Q: What is the target, and how does the starting design sit on it?

A: The target is a PqqD family protein from Bacteriovoracales, possibly a single domain of it, and the binder is a nanobody. All structures and binding effects here are computational predictions, not measurements.

Target: MANEGSHLGGNMLTKVGKLKTAEENGPIILENAEGKNYEVNSVIAFVWGKLDGATTDDKISEELSTIAQIENKEAQNVVTEAIKALQDVELVEAQA

Starting design: QVQLQESGGGLVQAGGSLRLTCALSERTSSILLMGWFRQPPGKEREFVASLGLLIEIKHYTDSVKGRFTISRDNAENTLYLQMNSLKTEDTAVYYCAASKGPPSDSEEDYDYWGQGTQVTVSS

Co-folded model of the target and the binder:
């Protein structure tokens, strides 16, 4: 879980790495800066794509809630856990 | 105590398919990662695939990408490895493993291990 509310360590987060696969029905593959490939679902890819160093977790959660038609509180939980998981596999970094 | 038990190994012709199953004796919230490793004859044990349990993130070694699929059932007591388009180089003892930590392809980061199941791919 995040350390102090809406952002880890007080810094805005931005995605790193690149999308390797964009086939309509294929798996979504993200490659981190170390060249490791991770298959993710569409929700995780959505969260990753929104991390541009300026968009807040709350805003991402509101958008996810709308798109996935789920409660905002549930969307907040999903976004928080997704960001942590993406950080653990080095697909997200804090801005310098 | 967490115990892992693999099954589904056997002899299969090249090009064939096999599904490995790993039964978890007890689900605890502290297990965050499960994976498969394999030990080919005369070689060191090597990473095959991993699956994050809280947020589903999958990672595969390059040699199995597109042929193997790691998954679990909704009850979350069972991990699977679906192996398609099998090659003779896939011959190995396959191990199921689990971790309390974040995703990793290093066997040192896995806390719990099964006994292994033999997969033999004949030409």
């Amino acid at each position: 879980m995040a350390n102090e509310g809406s952002h880890l360590g007080g810094n805005m987060l931005t995605k790193v790495g690149k999308l390797k696969t964009a086939e309509e029905n294929g798996p979504i593959i993200l490659e981190n800066a170390e060249g490791k490939n991770y298959e993710v679902n569409s929700v995780i890819a959505f969260v990753w794509g929104k991390l541009d160093g300026a968009t807040t977790d709350d805003k991402i959660s509101e958008e996810l809630s709308t798109i996935a038609q789920i409660e905002n509180k549930e969307a907040q939980n999903v976004v928080t856990e997704a960001i942590k998981a993406l950080q653990d596999v080095e697909l997200v970094e804090a801005q310098a | 105590q967490v115990q892992l038990q693999e099954s589904g190994g056997g002899l299969v012709q090249a090009g064939g398919s096999l599904r490995l199953t790993c039964a978890l004796s007890e689900r605890t919230s502290s297990i965050l990662l499960m994976g498969w490793f394999r030990q080919p004859p005369g070689k060191e044990r090597e990473f095959v695939a991993s699956l994050g349990l809280l947020i589903e993130i999958k990672h595969y070694t390059d040699s199995v990408k597109g042929r193997f699929t790691i998954s679990r059932d909704n009850a979350e007591n069972t991990l699977y490895l679906q192996m398609n388009s099998l090659k003779t180089e896939d011959t190995a003892v396959y191990y199921c493993a689990a971790s309390k930590g974040p995703p990793s392809d290093s066997e040192e980061d896995y806390d719990y291990w099964g006994q292994g199941t033999q997969v033999t791919v004949s030409s």

Numbering is sequential along each chain, not an antibody scheme. In the binder's CDR2, L54, I55 and I57 rest against a largely helical target surface that includes I44, E81 and A85, while K58 and H59 follow the target strand from K36 to E39. In CDR3, P102, P103 and D105 meet target D88, V89 and K36, respectively. The binder's framework K65 lies near the similarly charged target K20.

Q: Each design is compared with the parent, the best so far. What does the binder replacement P103->D do?

A: It is predicted to be damaging. The proline lies against target V89, and with aspartate the nanobody has no reliable placement. A carboxylate plausibly suits neither that nonpolar neighbor nor the nearby acidic target D88.

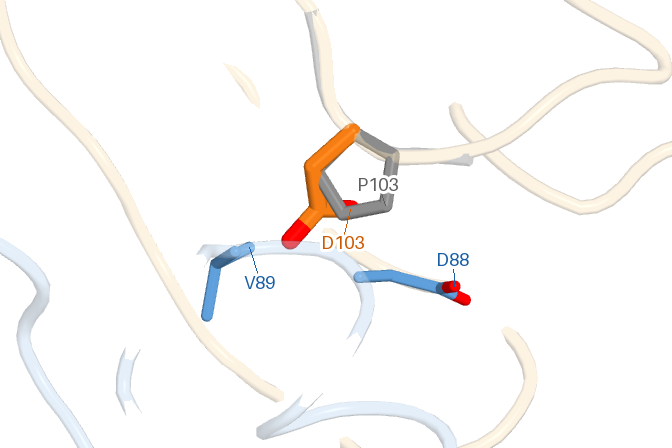
P103->D overlaid on the parent's pose near target D88 and V89, with the old side chain gray, the new one orange and target residues blue. Only one of the repeated predictions is pictured each time, with dashes for its possible hydrogen bonds; a bond that most other predictions lack is treated as absent in the text.

Q: What about I55->G, in CDR2?

A: This is also predicted to be damaging. The isoleucine nestles among target I44, E81, A82 and A85. Glycine leaves the binding position uncertain, probably because it has no side chain to fill that space.

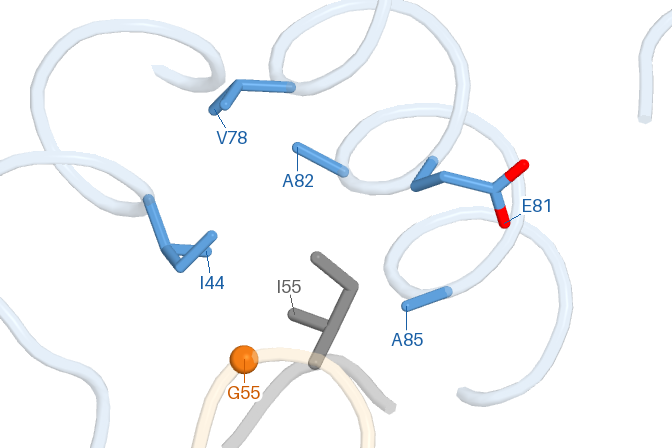
I55->G overlaid on the parent's pose, with target I44, E81, A82 and A85.

Q: And G52->K, in the same loop?

A: The prediction is a damaging effect. G52 has no lasting target contact, yet lysine unsettles the modelled complex. Contacts do not explain this, though the loop may need glycine's small size or backbone freedom.

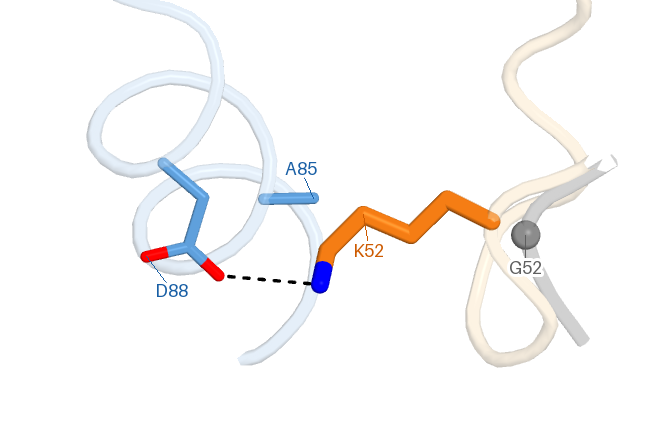
G52->K with target A85 and D88.

Q: How does D105->P fare in CDR3?

A: It is predicted to be damaging. The aspartate forms a salt bridge with target K36, and no dependable complex emerges with proline. Losing the charge and restricting the backbone could both contribute.

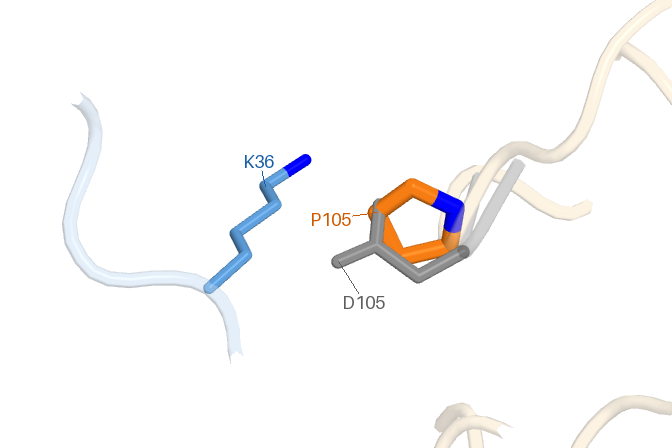
D105->P overlaid on the parent's pose beside target K36.

Q: What happens with I57->Y?

A: Tyrosine is predicted to be damaging here. I57 fits against target Y38, V40 and A85, whereas the new design cannot be placed with certainty. The ring may be too bulky for this nonpolar patch.

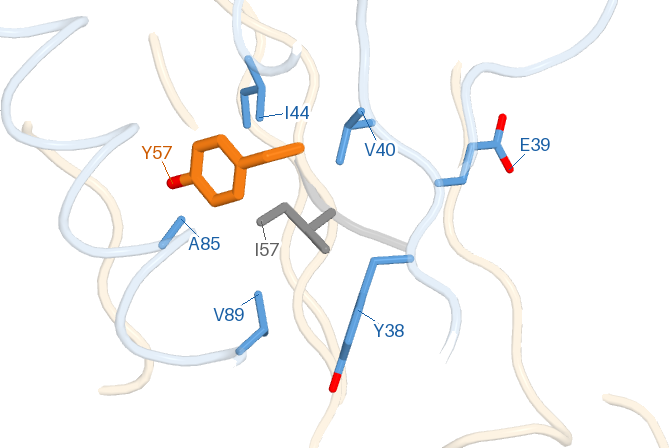
I57->Y with target Y38, V40 and A85.

Q: And I55->L?

A: It is predicted to be damaging. The fit against target I44, E81, A82 and A85 gives way to an uncertain arrangement. Leucine matches isoleucine in size but branches farther from the backbone, so shape seems to matter.

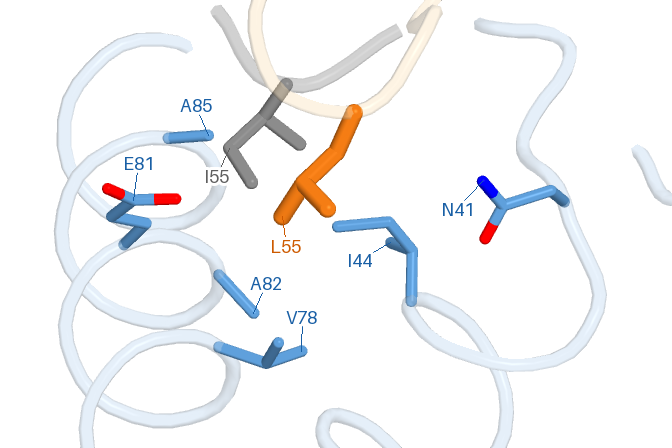
I55->L with target I44, E81, A82 and A85.

Q: What does P103->G do?

A: It too is predicted to be damaging, and leaves the docking in doubt. Glycine offers neither the ring that meets target V89 nor proline's rigidity, and either could count.

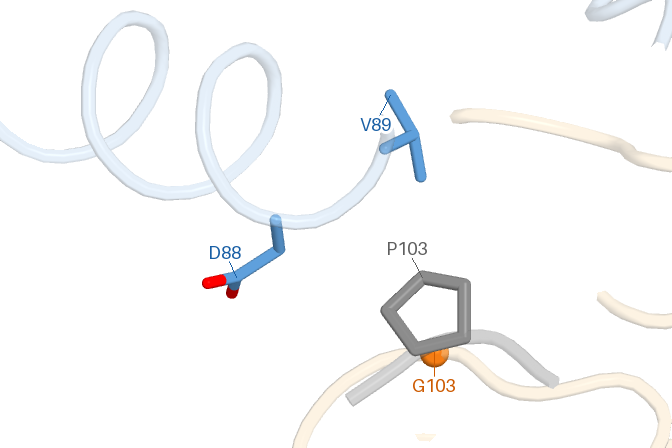
P103->G with target D88 and V89.

Q: And next door, P102->I?

A: A damaging effect is predicted. P102 leans on target D88, and the isoleucine design finds no clear position. Both residues are nonpolar, so proline's compact shape or its hold on the loop may be what is missed.

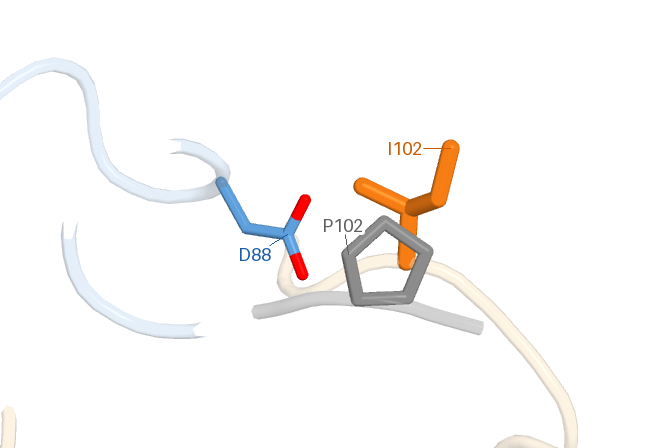
P102->I overlaid on the parent's pose beside target D88.

Q: What comes of H59->T?

A: The replacement is predicted to be damaging. The histidine lies against target K36 and Y38 and hydrogen-bonds to the backbone of N37. With threonine the complex is poorly defined, perhaps because a short side chain cannot cover the same stretch of strand.

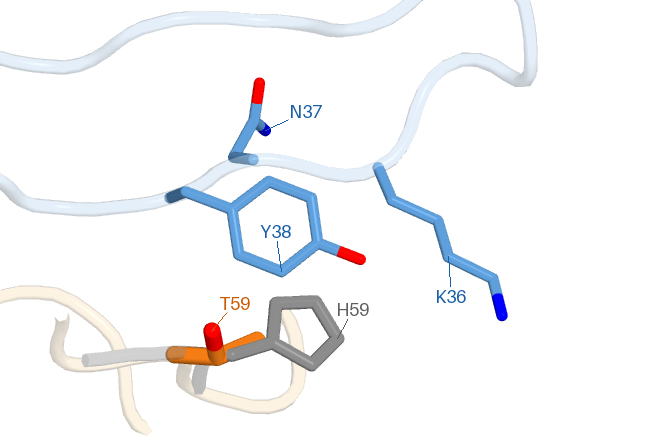
H59->T overlaid on the parent's pose, with target K36, N37 and Y38.

Q: How about I55->Y?

A: That is predicted to be damaging, with no trustworthy placement. A large, flat ring may sit poorly where isoleucine tucks between target I44 and the helix bearing A85.

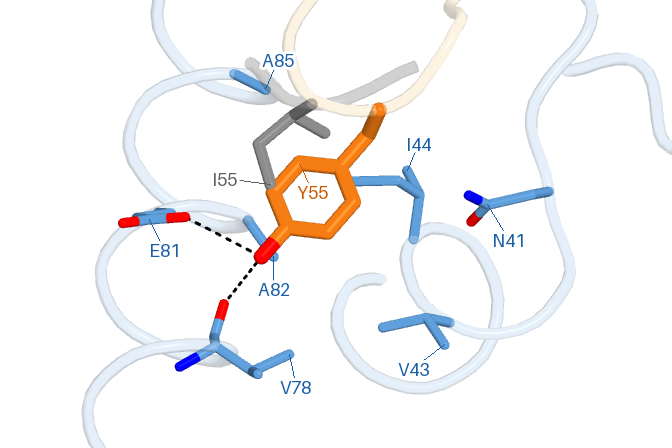
I55->Y with target I44, E81, A82 and A85.

Q: What does L32->K do in CDR1?

A: It is predicted to be strongly advantageous, and this design becomes the parent. Neither leucine nor lysine keeps in touch with the target, so contacts give no explanation. An effect on the nanobody's own loops or overall charge is possible, but speculative.

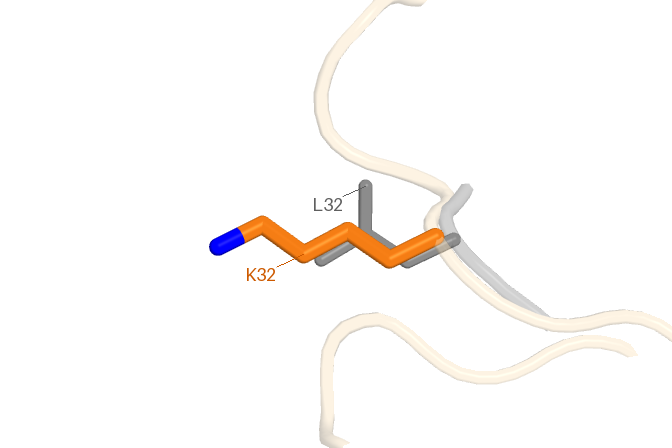
L32->K, with no target residue close enough to be drawn.

Q: With K32 present, what does G52->K do?

A: It is predicted to be severely damaging. The glycine still makes no steady target contact, and lysine again leaves the complex unresolved, consistent with a constraint inside the loop.

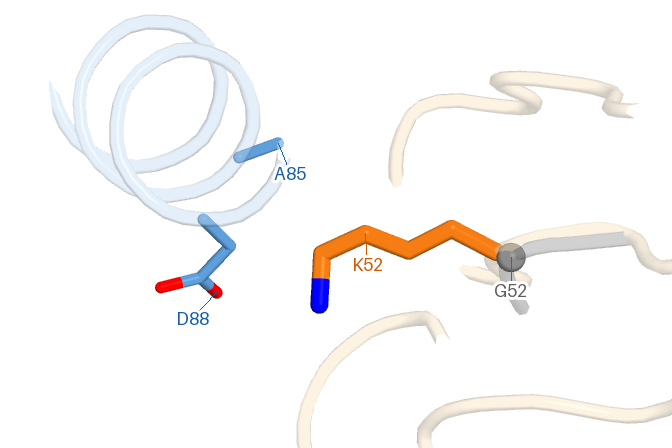
G52->K with target A85 and D88.

Q: And D105->E?

A: This is predicted to be advantageous, so the parent now carries K32 and E105. Glutamate keeps the salt bridge that aspartate makes with target K36. Its extra methylene may let the charges meet more comfortably.

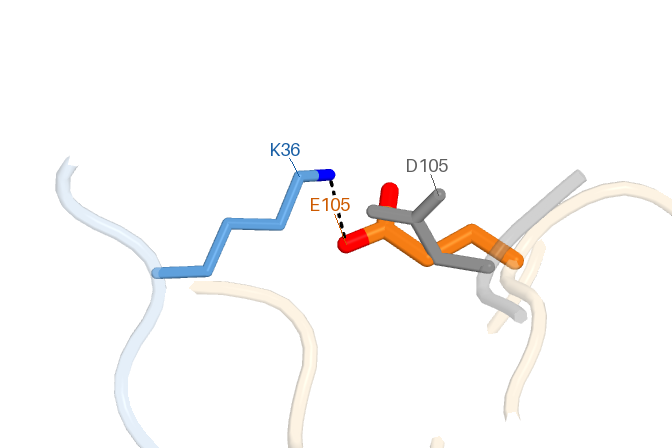
D105->E beside target K36.

Q: What is the effect of E56->G, in CDR2?

A: The prediction is that it is severely damaging. E56 only brushes target E39, V40 and N41, and glycine still grazes E39. Such faint contacts hardly account for the loss, but glycine might loosen the backbone between the binder's I55 and I57.

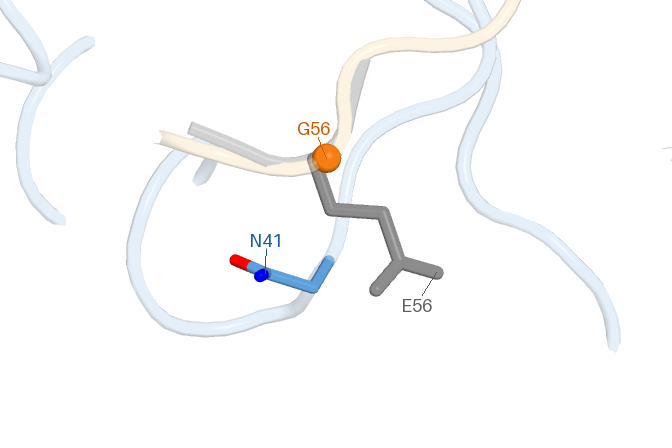
E56->G beside target N41.

Q: How does P103->D fare in this parent?

A: It is predicted to be damaging. This time aspartate stays against target V89, as proline does. Keeping the contact is not enough, which suggests that proline's nonpolar surface or stiffness matters.

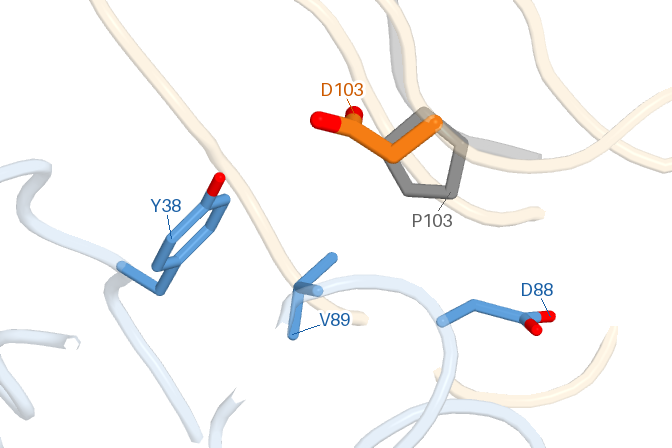
P103->D with target Y38, D88 and V89.

Q: And G52->K, alongside K32 and E105?

A: Once again it is predicted to be severely damaging. A position without stable target contacts gains a long, charged side chain, and the nanobody can no longer be placed reliably. Crowding remains a plausible cause.

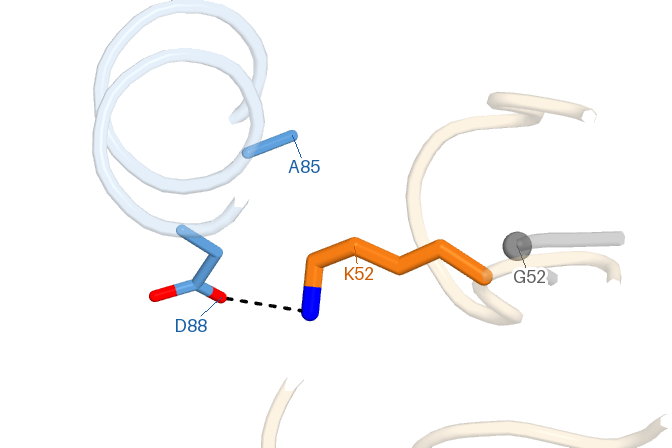
G52->K with target A85 and D88.

Q: What about I55->L on this background?

A: Leucine is predicted to be damaging. It keeps isoleucine's contacts with target I44, E81 and A82 but loses A85, hinting that its branch lies in a less useful place.

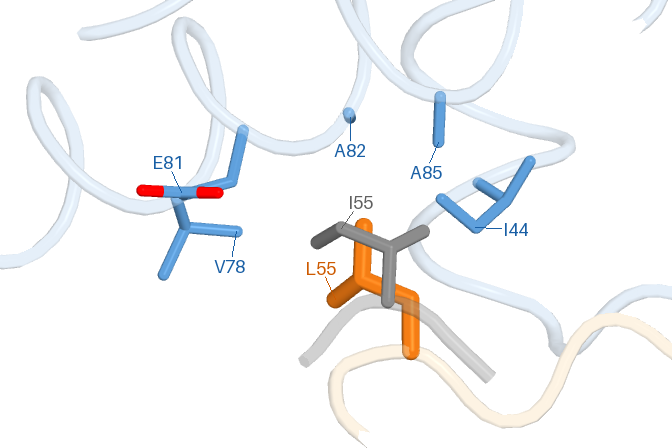
I55->L with target I44, E81, A82 and A85.

Q: And I55->V?

A: Valine is predicted to be tolerated, with essentially no change, and the parent keeps I55. It holds on to target I44, E81 and A85 but gives up A82, and the binder's L54 loses touch with E81. Like isoleucine, valine branches at the beta carbon, which may preserve the essential fit.

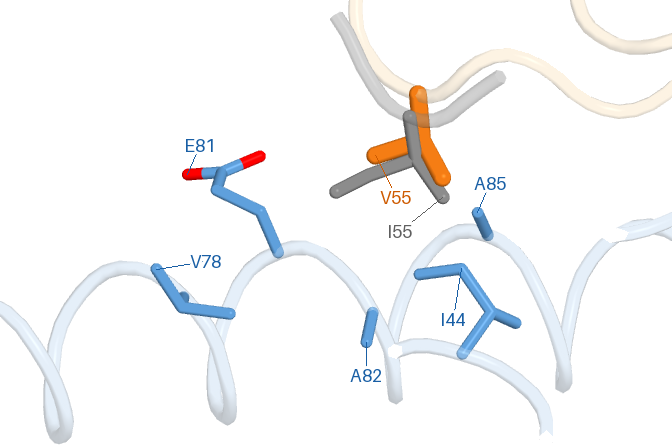
I55->V with target I44, E81, A82 and A85.

Q: What does I55->Y do in this parent?

A: It is predicted to be damaging. Tyrosine retains target I44, E81 and A82 and adds a hydrogen bond to the backbone of V78, while the binder's H59 regains contact with K36. Like leucine, however, it loses A85, which may matter more than those additions.

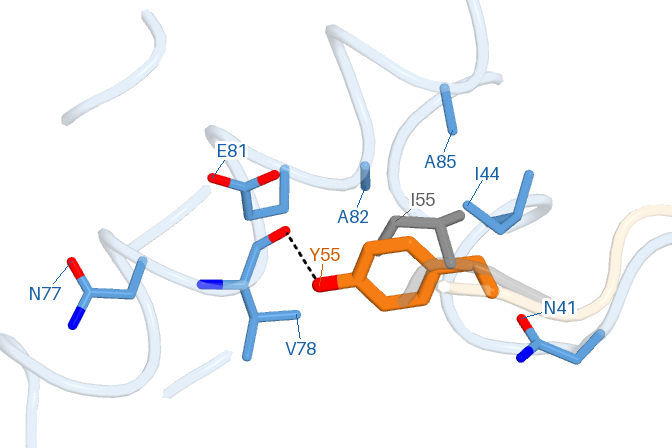
I55->Y with target I44, V78, E81, A82 and A85.

Q: Which design is best overall?

A: The one combining L32->K and D105->E. It is predicted to bind far better than the start, although its modelled interface is only moderately certain.

Final design: QVQLQESGGGLVQAGGSLRLTCALSERTSSIKLMGWFRQPPGKEREFVASLGLLIEIKHYTDSVKGRFTISRDNAENTLYLQMNSLKTEDTAVYYCAASKGPPSESEEDYDYWGQGTQVTVSS

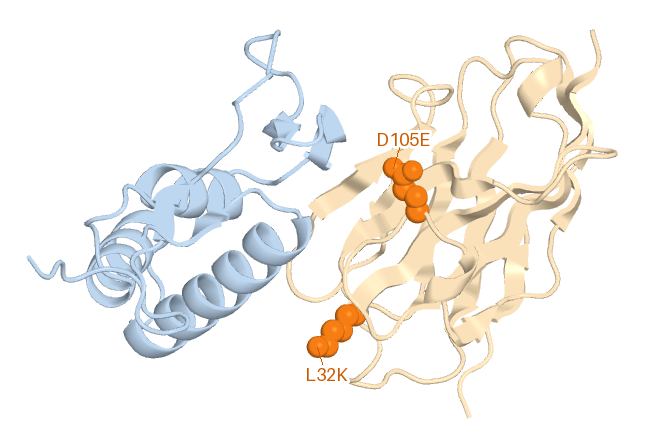
The final complex, with the target pale blue, the binder pale orange and the side chains at L32->K and D105->E as orange spheres.

Q: What does this target want from a binder?

A: The predictions favor a compact, beta-branched nonpolar residue at binder position 55, isoleucine or valine, reaching target I44, E81 and A85. They favor I57 against target Y38, V40 and A85, and H59 along target N37 and Y38. K58 pairs its backbone with target E39 and L54 meets target E81, though neither is varied.

In CDR3, the predictions favor prolines at 102 and 103 against target D88 and V89, and an acid at 105 for target K36, preferably glutamate. They also favor K32, G52 and E56, despite little or no target contact.

The replacements to avoid, as modelled, are tyrosine at 55 or 57, leucine or glycine at 55, threonine at 59, isoleucine at 102, aspartate or glycine at 103, proline at 105, and especially lysine at 52 or glycine at 56.